Designing a minibinder for an archaeal HTH arsR-type domain-containing protein

Target sequence: MFDADNQMMFELESRRRIYEIVTQNAGIHFREVERKSRLSVAVTKHNLDYLTKHDIIKSERDGRNLRYYPLHFNLQNTKIMNLLRQEGIRKILLCMLSKDRTFFSNIVKSTGLSASTVSEHLKRLEEKNIIKPHNKDNKTYYSLIINKNDLVRLLIAYRESFLDRLVDRIIDTWEF

Starting binder sequence: SIRELLREILSYLWDIYEIAFAMSMSKNKSKEYGESKLRRIIELAEDARRVAEELIEEIRRRQ

Structure prediction before any mutation:
């Protein structure tokens, strides 16, 4: 996301670092993530919880400890990543990043998607607690429930995972 | 490596798309805003071109 401000860049860097550590060390323990990242316990926990909650990485219990895995270990079933795989969902979320209030008609106009497609996507985003509808004067508008900076971070985390998968597929197809 | 070069090219293409989409959503219609974003796209396109040339050379070395 090229239009992010400096604060967004700093926050994305910490989260990106933790994402990279998990990607390079599938099954890694929390303490090892903390050690490798050189971030505080609080920052490490916050970012691992964020990435896990938003289906960017996953965690599994191994005895007393959680182990963290890259999203590509089980990409087909993660709720958020399945949504973000759809270009229409990404277009709608980008539209909402630029506005405080986003009316249905604005989304349709800005994304170029059909009204039925937009309606379906908005329902799914609402079900995942990403957006909230508001009814006013016979018009529905939507607002983001999640922090705009967090949404940008999520889109970047998805981007990194998607690009890695695309590279893998190209390499496999062409046998370089 | 071929993987690293390819990953870099794809990153530039993604960033170009995101800039163009952000422009389509922007309320700022000034010529200065538009020019700034287009200049950034030009920079990314040049970076992608340079990396693509390097990737072509790397593929040739493996043959």
């Amino acid at each position: 996301m090229f239009d992010a401000d400096n604060q967004m860049m700093f926050e994305l860097e910490s989260r990106r670092r933790i994402y990279e550590i998990v990607t390079q060390n599938a099954g890694i323990h929390f303490r090892e993530v903390e050690r490798k990242s050189r971030l505080s316990v609080a920052v490490t926990k916050h970012n691992l919880d964020y990435l896990t909650k938003h289906d960017i990485i996953k965690s599994e219990r191994d005895g007393r400890n959680l182990r963290y895995y890259p999203l590509h270990f089980n990409l087909q079933n993660t709720k958020i990543m399945n949504l973000l795989r759809q270009e229409g969902i990404r277009k709608i979320l980008l539209c909402m990043l630029s506005k405080d209030r986003t009316f249905f008609s604005n989304i349709v106009k800005s994304t170029g998607l059909s009204a039925s497609t937009v309606s379906e996507h908005l329902k799914r985003l609402e079900e995942k607690n990403i957006i909230k509808p508001h009814n006013k004067d016979n018009k529905t508008y939507y607002s983001l429930i999640i922090n705009k900076n967090d949404l940008v971070r999520l889109l970047i985390a998805y981007r990194e995972s998607f690009l890695d998968r695309l590279v893998d597929r190209i390499i496999d197809t062409w046998e370089f | 490596s071929i993987r690293e070069l390819l990953r870099e090219i794809l990153s530039y293409l993604w960033d170009i798309y995101e800039i163009a989409f952000a422009m389509s959503m922007s309320k700022n219609k000034s010529k200065e805003y538009g020019e700034s974003k287009l200049r950034r796209i030009i920079e990314l396109a040049e970076d992608a071109r340079r990396v693509a040339e390097e990737l072509i050379e790397e593929i040739r070395r493996r043959q």

All structures and binding outcomes here are model predictions, and experiments might show something different.

1. What follows from replacing Leu6 to Pro and Phe21 to Lys in the binder's first helix? The starting design is the incumbent, or best so far, and has no reliable placement on the target. Prediction: a loss. The variant is also unplaced, so contacts offer no explanation, although proline generally disrupts helices.

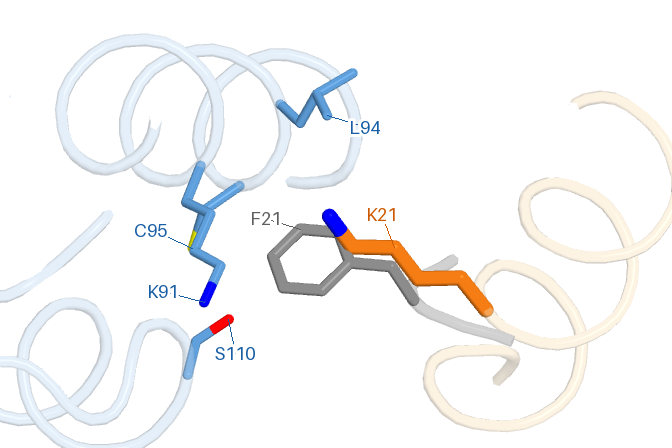
Phe21 to Lys near target Lys91, Leu94, Cys95 and Ser110, with the old side chain gray, the new one orange and target residues blue. Each close-up shows one of several predicted models, with close polar atoms joined by dashes; a bond that most other predictions lack is treated as absent in the text.

2. How does the binder fare with Arg7 to Ala in the first helix and Arg40 to Tyr in the second? Neither arginine has a dependable partner. Prediction: the pair brings a loss. Two positive charges go, but the placement remains too uncertain to suggest a reason.

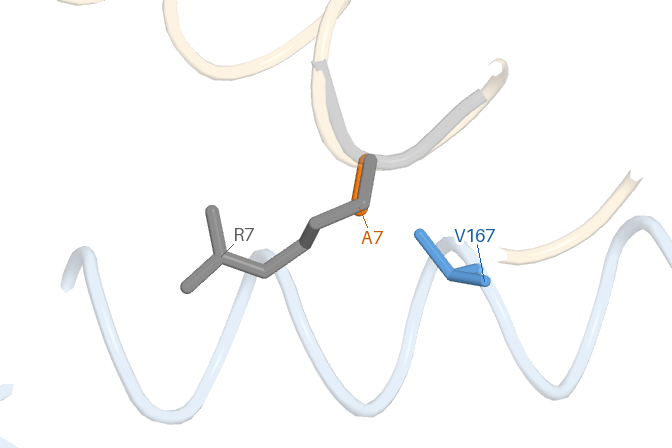
Arg7 to Ala near target Val167, with the old binder laid onto the new pose.

3. What does Leu6 to Tyr do alone? This first-helix leucine has no assignable contacts. Prediction: another loss, leaving the start as incumbent. The larger aromatic side chain yields no trustworthy pose to interpret.

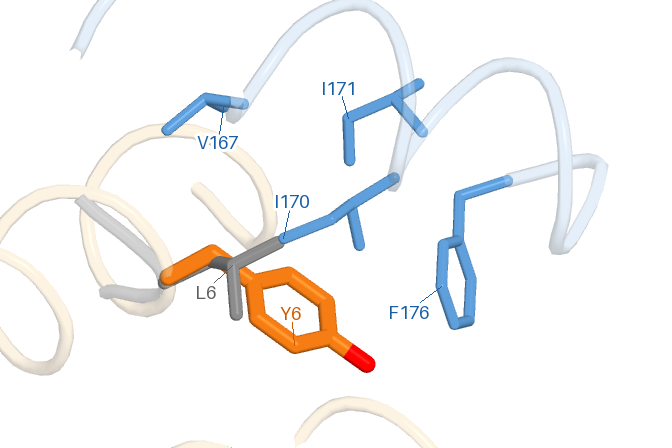
Leu6 to Tyr near target Val167, Ile170, Ile171 and Phe176, with the old binder laid onto the new pose.

4. What about Asp15 to Trp in the first helix with Ile59 to Leu in the second? The partners of both are unknown. Prediction: the outcome is a loss. Trading a charge for a large ring and reshaping a hydrophobic side chain leaves the binder unplaced, and the cause unclear.

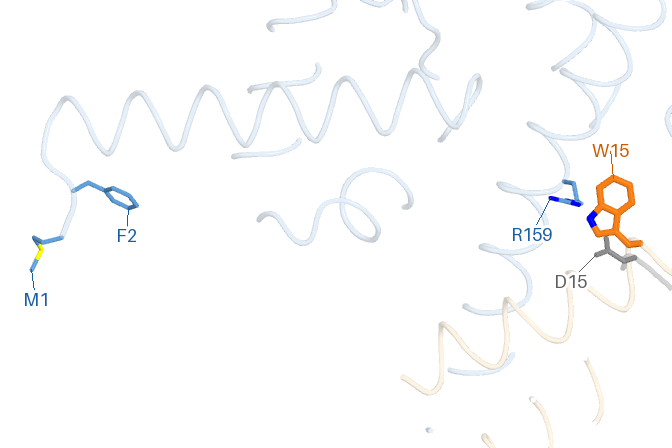
Asp15 to Trp near target Met1, Phe2 and Arg159.

5. What comes of Tyr17 to His in the first helix and Arg40 to Lys in the second? Neither has established contacts. Prediction: a gain, and this design becomes the incumbent. The binder now takes a credible position, with His17 grazing the target's Glu87 and Lys40 making no lasting contact. Such sparse contacts do not explain the gain, and neither replacement can be credited alone.

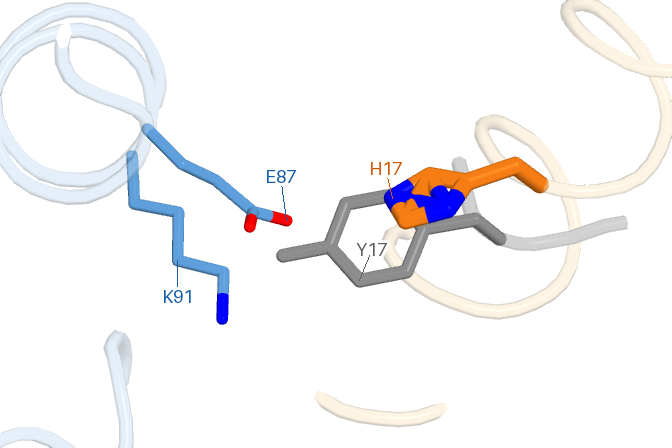
Tyr17 to His near target Glu87 and Lys91.

6. What is the effect of Met25 to Ile and Lys27 to Glu? Met25, in the first helix, rests against the target's Cys95 and Ser110, while Lys27, in the loop, lies near the target's similarly charged Lys99. Prediction: together they give a gain and are carried forward. The binder shifts, Ile25 keeps the same partners, and Glu27 lies against Lys99. Relief of charge repulsion is a plausible reason, though the isoleucine may also contribute.

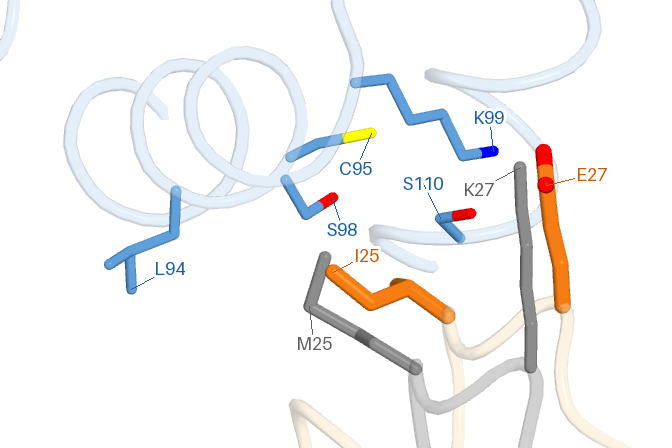
Met25 to Ile and Lys27 to Glu near target Leu94, Cys95, Ser98, Lys99 and Ser110.

7. Does Glu18 to Gln change anything? This first-helix glutamate only brushes the target's Leu94. Prediction: a loss against the incumbent. Gln18 makes the same faint contact, so the contacts do not account for it. The negative charge might suit the lysines and arginines in this part of the target.

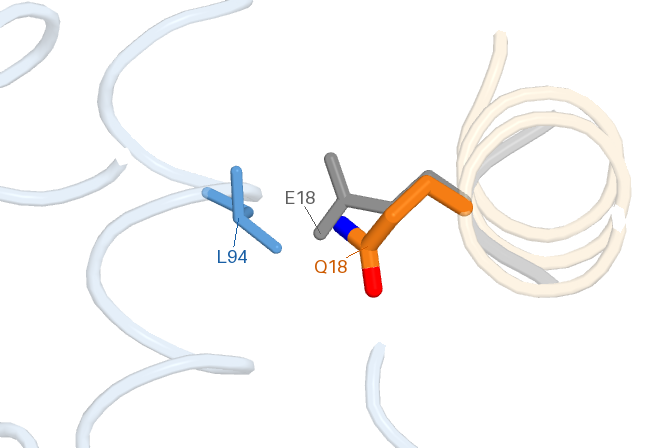
Glu18 to Gln beside target Leu94.

8. How do Ile2 to Leu and Arg7 to Val play out in the first helix? Ile2 sits against the target's Phe176. Arg7, although near the target's positive Arg159, forms salt bridges with its Glu160 and Asp164, hydrogen-bonds to the Glu160 backbone and lies along Leu163 and Val167. Prediction: a large loss. The binder no longer has a reliable position. Valine lacks arginine's reach and charge, which probably matters, but the replacements are not tested separately.

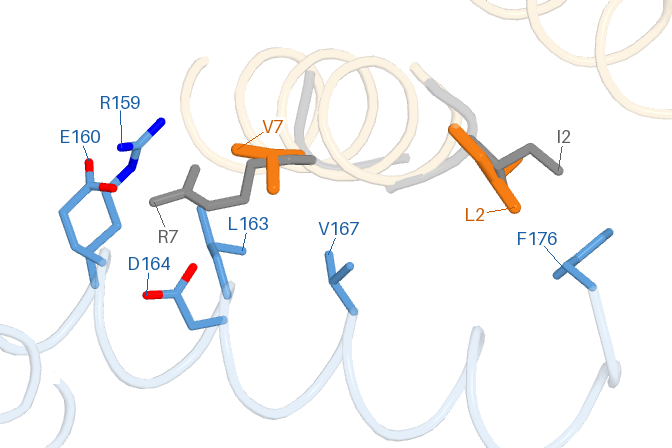
Arg7 to Val and Ile2 to Leu near target Arg159, Glu160, Leu163, Asp164, Val167 and Phe176.

9. What happens with Ser11 to Thr and Asp15 to Lys? Both first-helix residues engage the target's Arg159, Ser11 through a backbone hydrogen bond and Asp15 through a salt bridge. Prediction: the loss is large. The binder moves, Thr11 just reaches the target's Leu163, and Lys15 has no stable partner. Binder Arg7 also leaves the vicinity of Arg159. Reversing the charge opposite that arginine is a likely cause, with threonine's share unknown.

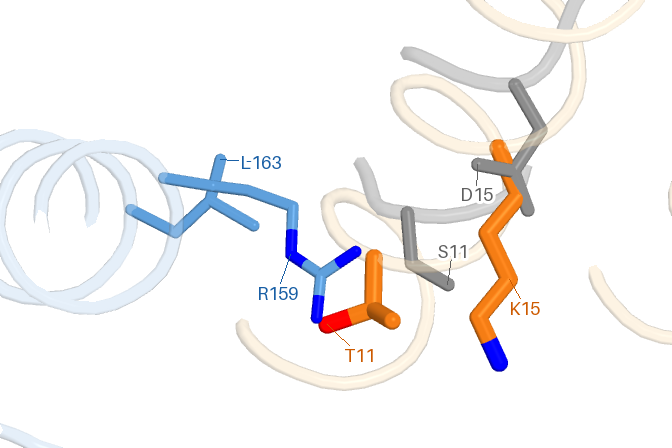
Asp15 to Lys and Ser11 to Thr near target Arg159 and Leu163.

10. Where do Leu10 to Glu and Trp14 to Ser lead? Along the first helix, Leu10 nestles against the target's Leu166 and Val167, and Trp14 against its Tyr158, Arg159, Phe162 and Leu163. Prediction: to a large loss. No dependable pose remains. A charged residue and a small polar one probably cannot cover this largely hydrophobic surface, though their separate costs are unknown.

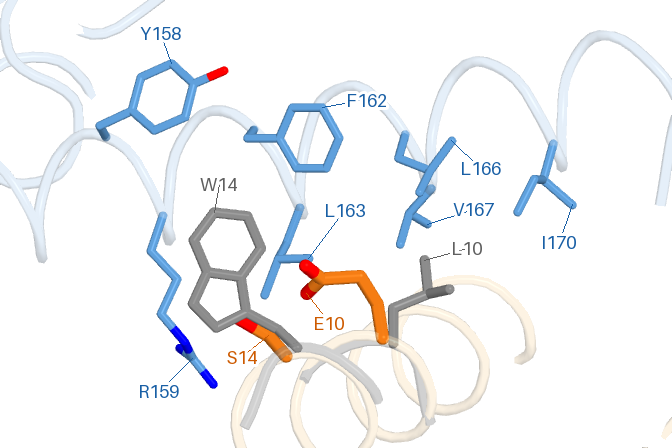
Leu10 to Glu and Trp14 to Ser, laid onto the earlier pose, near target Tyr158, Arg159, Phe162, Leu163, Leu166, Val167 and Ile170.

11. How does Arg3 to Lys compare? Early in the first helix, Arg3 lies against the target's Val167 and Ile171 and forms a salt bridge with its Asp168. Prediction: it registers a loss. Lys3 keeps Val167 and the salt bridge but loses Ile171, while binder Ser11 gains a hydrogen bond to target Arg159. Arginine's longer reach and flat tip may fit this spot better.

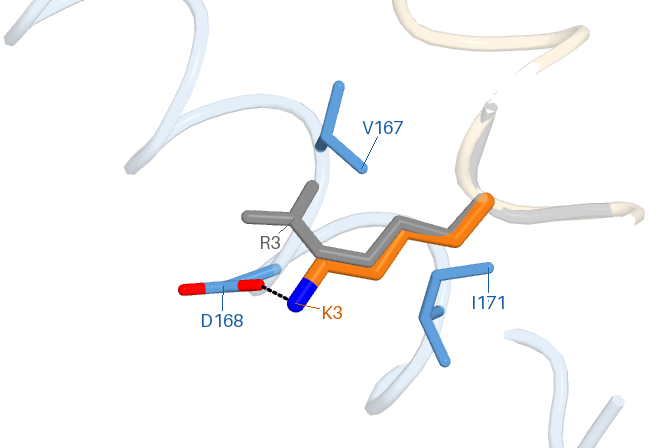
Arg3 to Lys near target Val167, Asp168 and Ile171, with the old binder laid onto the new pose.

12. What results from Arg3 to Phe with Glu27 to Arg? Arg3 has the contacts just described, and loop residue Glu27 touches the target's Lys99. Prediction: a large loss results. In a shifted pose, Phe3 retains target Val167 and Ile171 but cannot pair with Asp168, and Arg27 presses against the target's positive Lys109. Poorer charge matching at either site could be responsible.

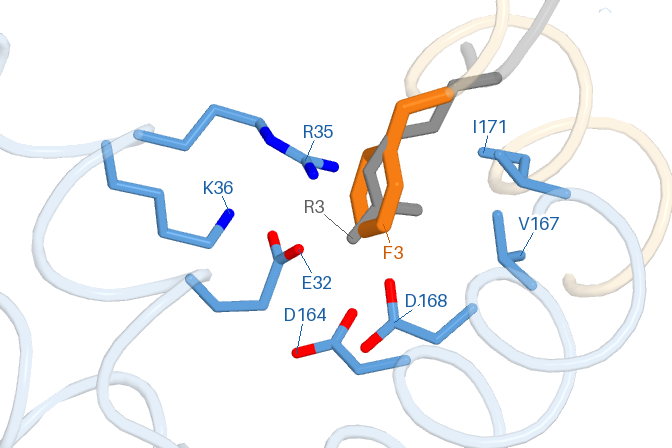
Arg3 to Phe, shown with target Glu32, Arg35, Lys36, Asp164, Val167, Asp168 and Ile171.

13. What does Phe21 to Met do? The first-helix ring lies against the target's Lys91 and Leu94. Prediction: this design shows a loss. Met21 keeps Lys91 but gives up Leu94, suggesting that a broad ring spans these side chains better than a slim, flexible chain.

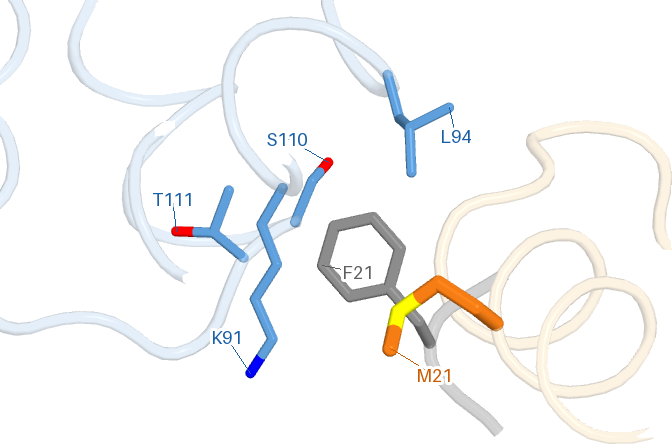
Phe21 to Met near target Lys91, Leu94, Ser110 and Thr111.

14. How does Ala22 to Leu fare? This small first-helix residue has no consistent target contact. Prediction: a gain, making this the new incumbent. The binder shifts and Leu22 lightly touches the target's Leu94. Extra hydrophobic cover may help, as may leucine's readiness to form helices, but so faint a contact is only a partial explanation.

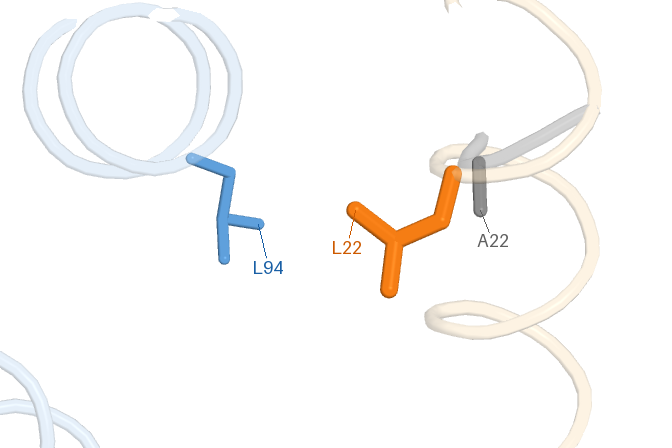
Ala22 to Leu beside target Leu94.

15. What is the result of His17 to Lys? The first-helix histidine skims the target's Glu87. Prediction: essentially no change, so the incumbent stays. Lys17 forms a salt bridge with Glu87, while binder Arg3 loses touch with target Ile171. These may offset each other, or the bridge may add little, as is common for ion pairs exposed to water.

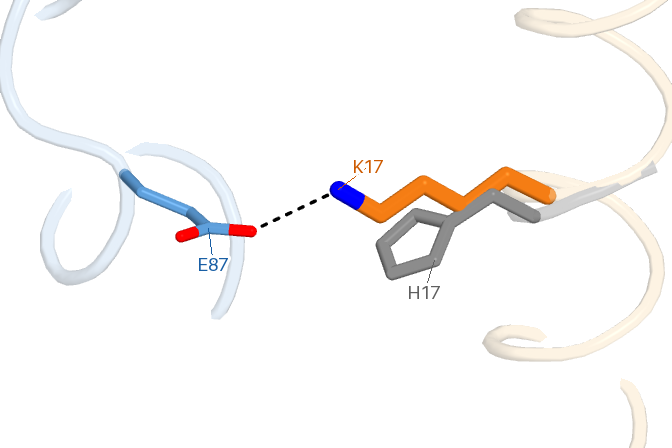
His17 to Lys beside target Glu87.

16. What if Asp15 to Asn accompanies His17 to Lys? In the incumbent, Asp15 pairs with the target's Arg159 and His17 grazes its Glu87. Prediction: a large loss follows. The binder repositions, with Asn15 hydrogen-bonding to Arg159 and touching the target's Leu12. Lys17 has no lasting partner, and binder Arg7 moves away from Arg159. Since Lys17 alone is neutral, suspicion falls on the missing negative charge or on the combination.

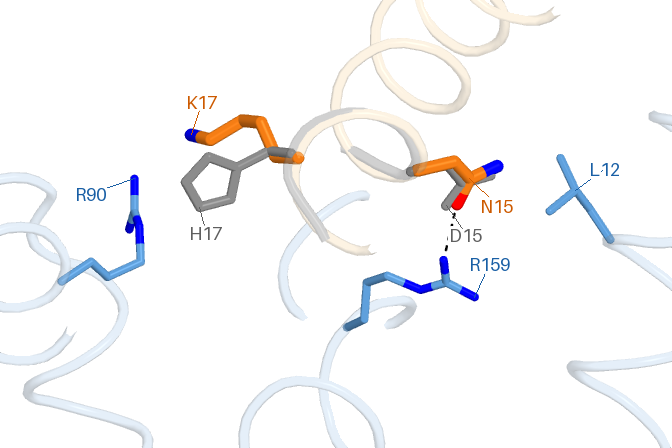
Asp15 to Asn and His17 to Lys near target Leu12, Arg90 and Arg159, with the old binder laid onto the new pose.

17. What does Asp15 to Asn do by itself? The aspartate starts in its salt bridge with the target's Arg159. Prediction: a loss, though smaller than with Lys17 present. Asn15 offers Arg159 only a hydrogen bond, and binder Arg3 slips off target Ile171. Asparagine is about the same size as aspartate, so the charge probably makes the difference.

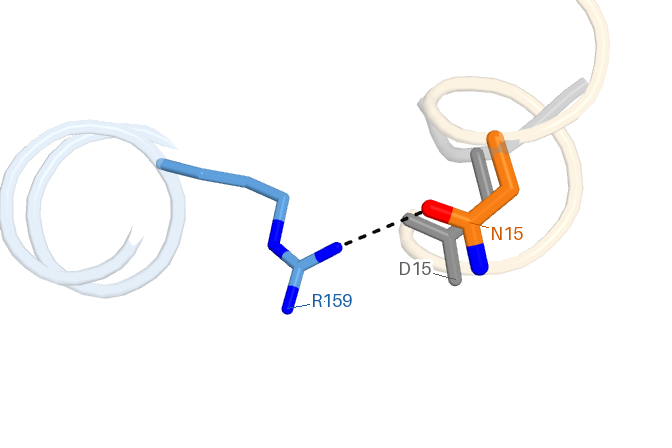
Asp15 to Asn beside target Arg159.

The best overall is design 14, a large predicted gain over the start, with a confidently modelled interface. It carries Tyr17 to His, Ala22 to Leu, Met25 to Ile, Lys27 to Glu and Arg40 to Lys.

Final binder sequence: SIRELLREILSYLWDIHEIAFLMSISENKSKEYGESKLRKIIELAEDARRVAEELIEEIRRRQ

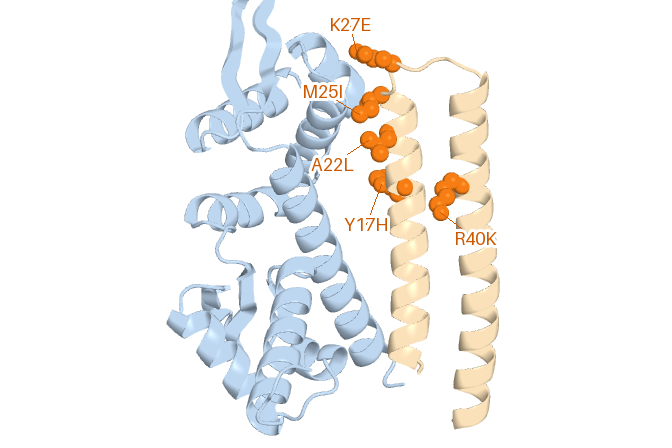
The final complex, with the target pale blue, the binder pale orange and side chains that differ from the start as orange spheres.

The predictions favor a binder whose first helix lays hydrophobic side chains along the target. Binder Leu6 covers target Val167 and Ile170, Leu10 covers Leu166 and Val167, and Trp14 spans Tyr158, Arg159, Phe162 and Leu163. Binder Ile2 and second-helix Ile59 meet target Phe176. Farther along, the models favor an aromatic ring at binder position 21 against target Lys91 and Leu94, leucine over alanine at 22, and a hydrophobic residue at 25 against target Cys95 and Ser110.

Around this strip, the predictions favor matched charges: binder Arg3 with target Asp168, Arg7 with Glu160 and Asp164, Asp15 with Arg159, and Glu27 near Lys99. Binder Ser11 adds a backbone hydrogen bond to Arg159, and position 17 accepts histidine or lysine while Asp15 is present. The models disfavor neutralizing binder Asp15 or Glu18 and replacing Arg3 with lysine. Evidence from paired replacements also argues against a positive charge at 15 or 27, a short hydrophobic residue at 7, and polar side chains at 10 and 14.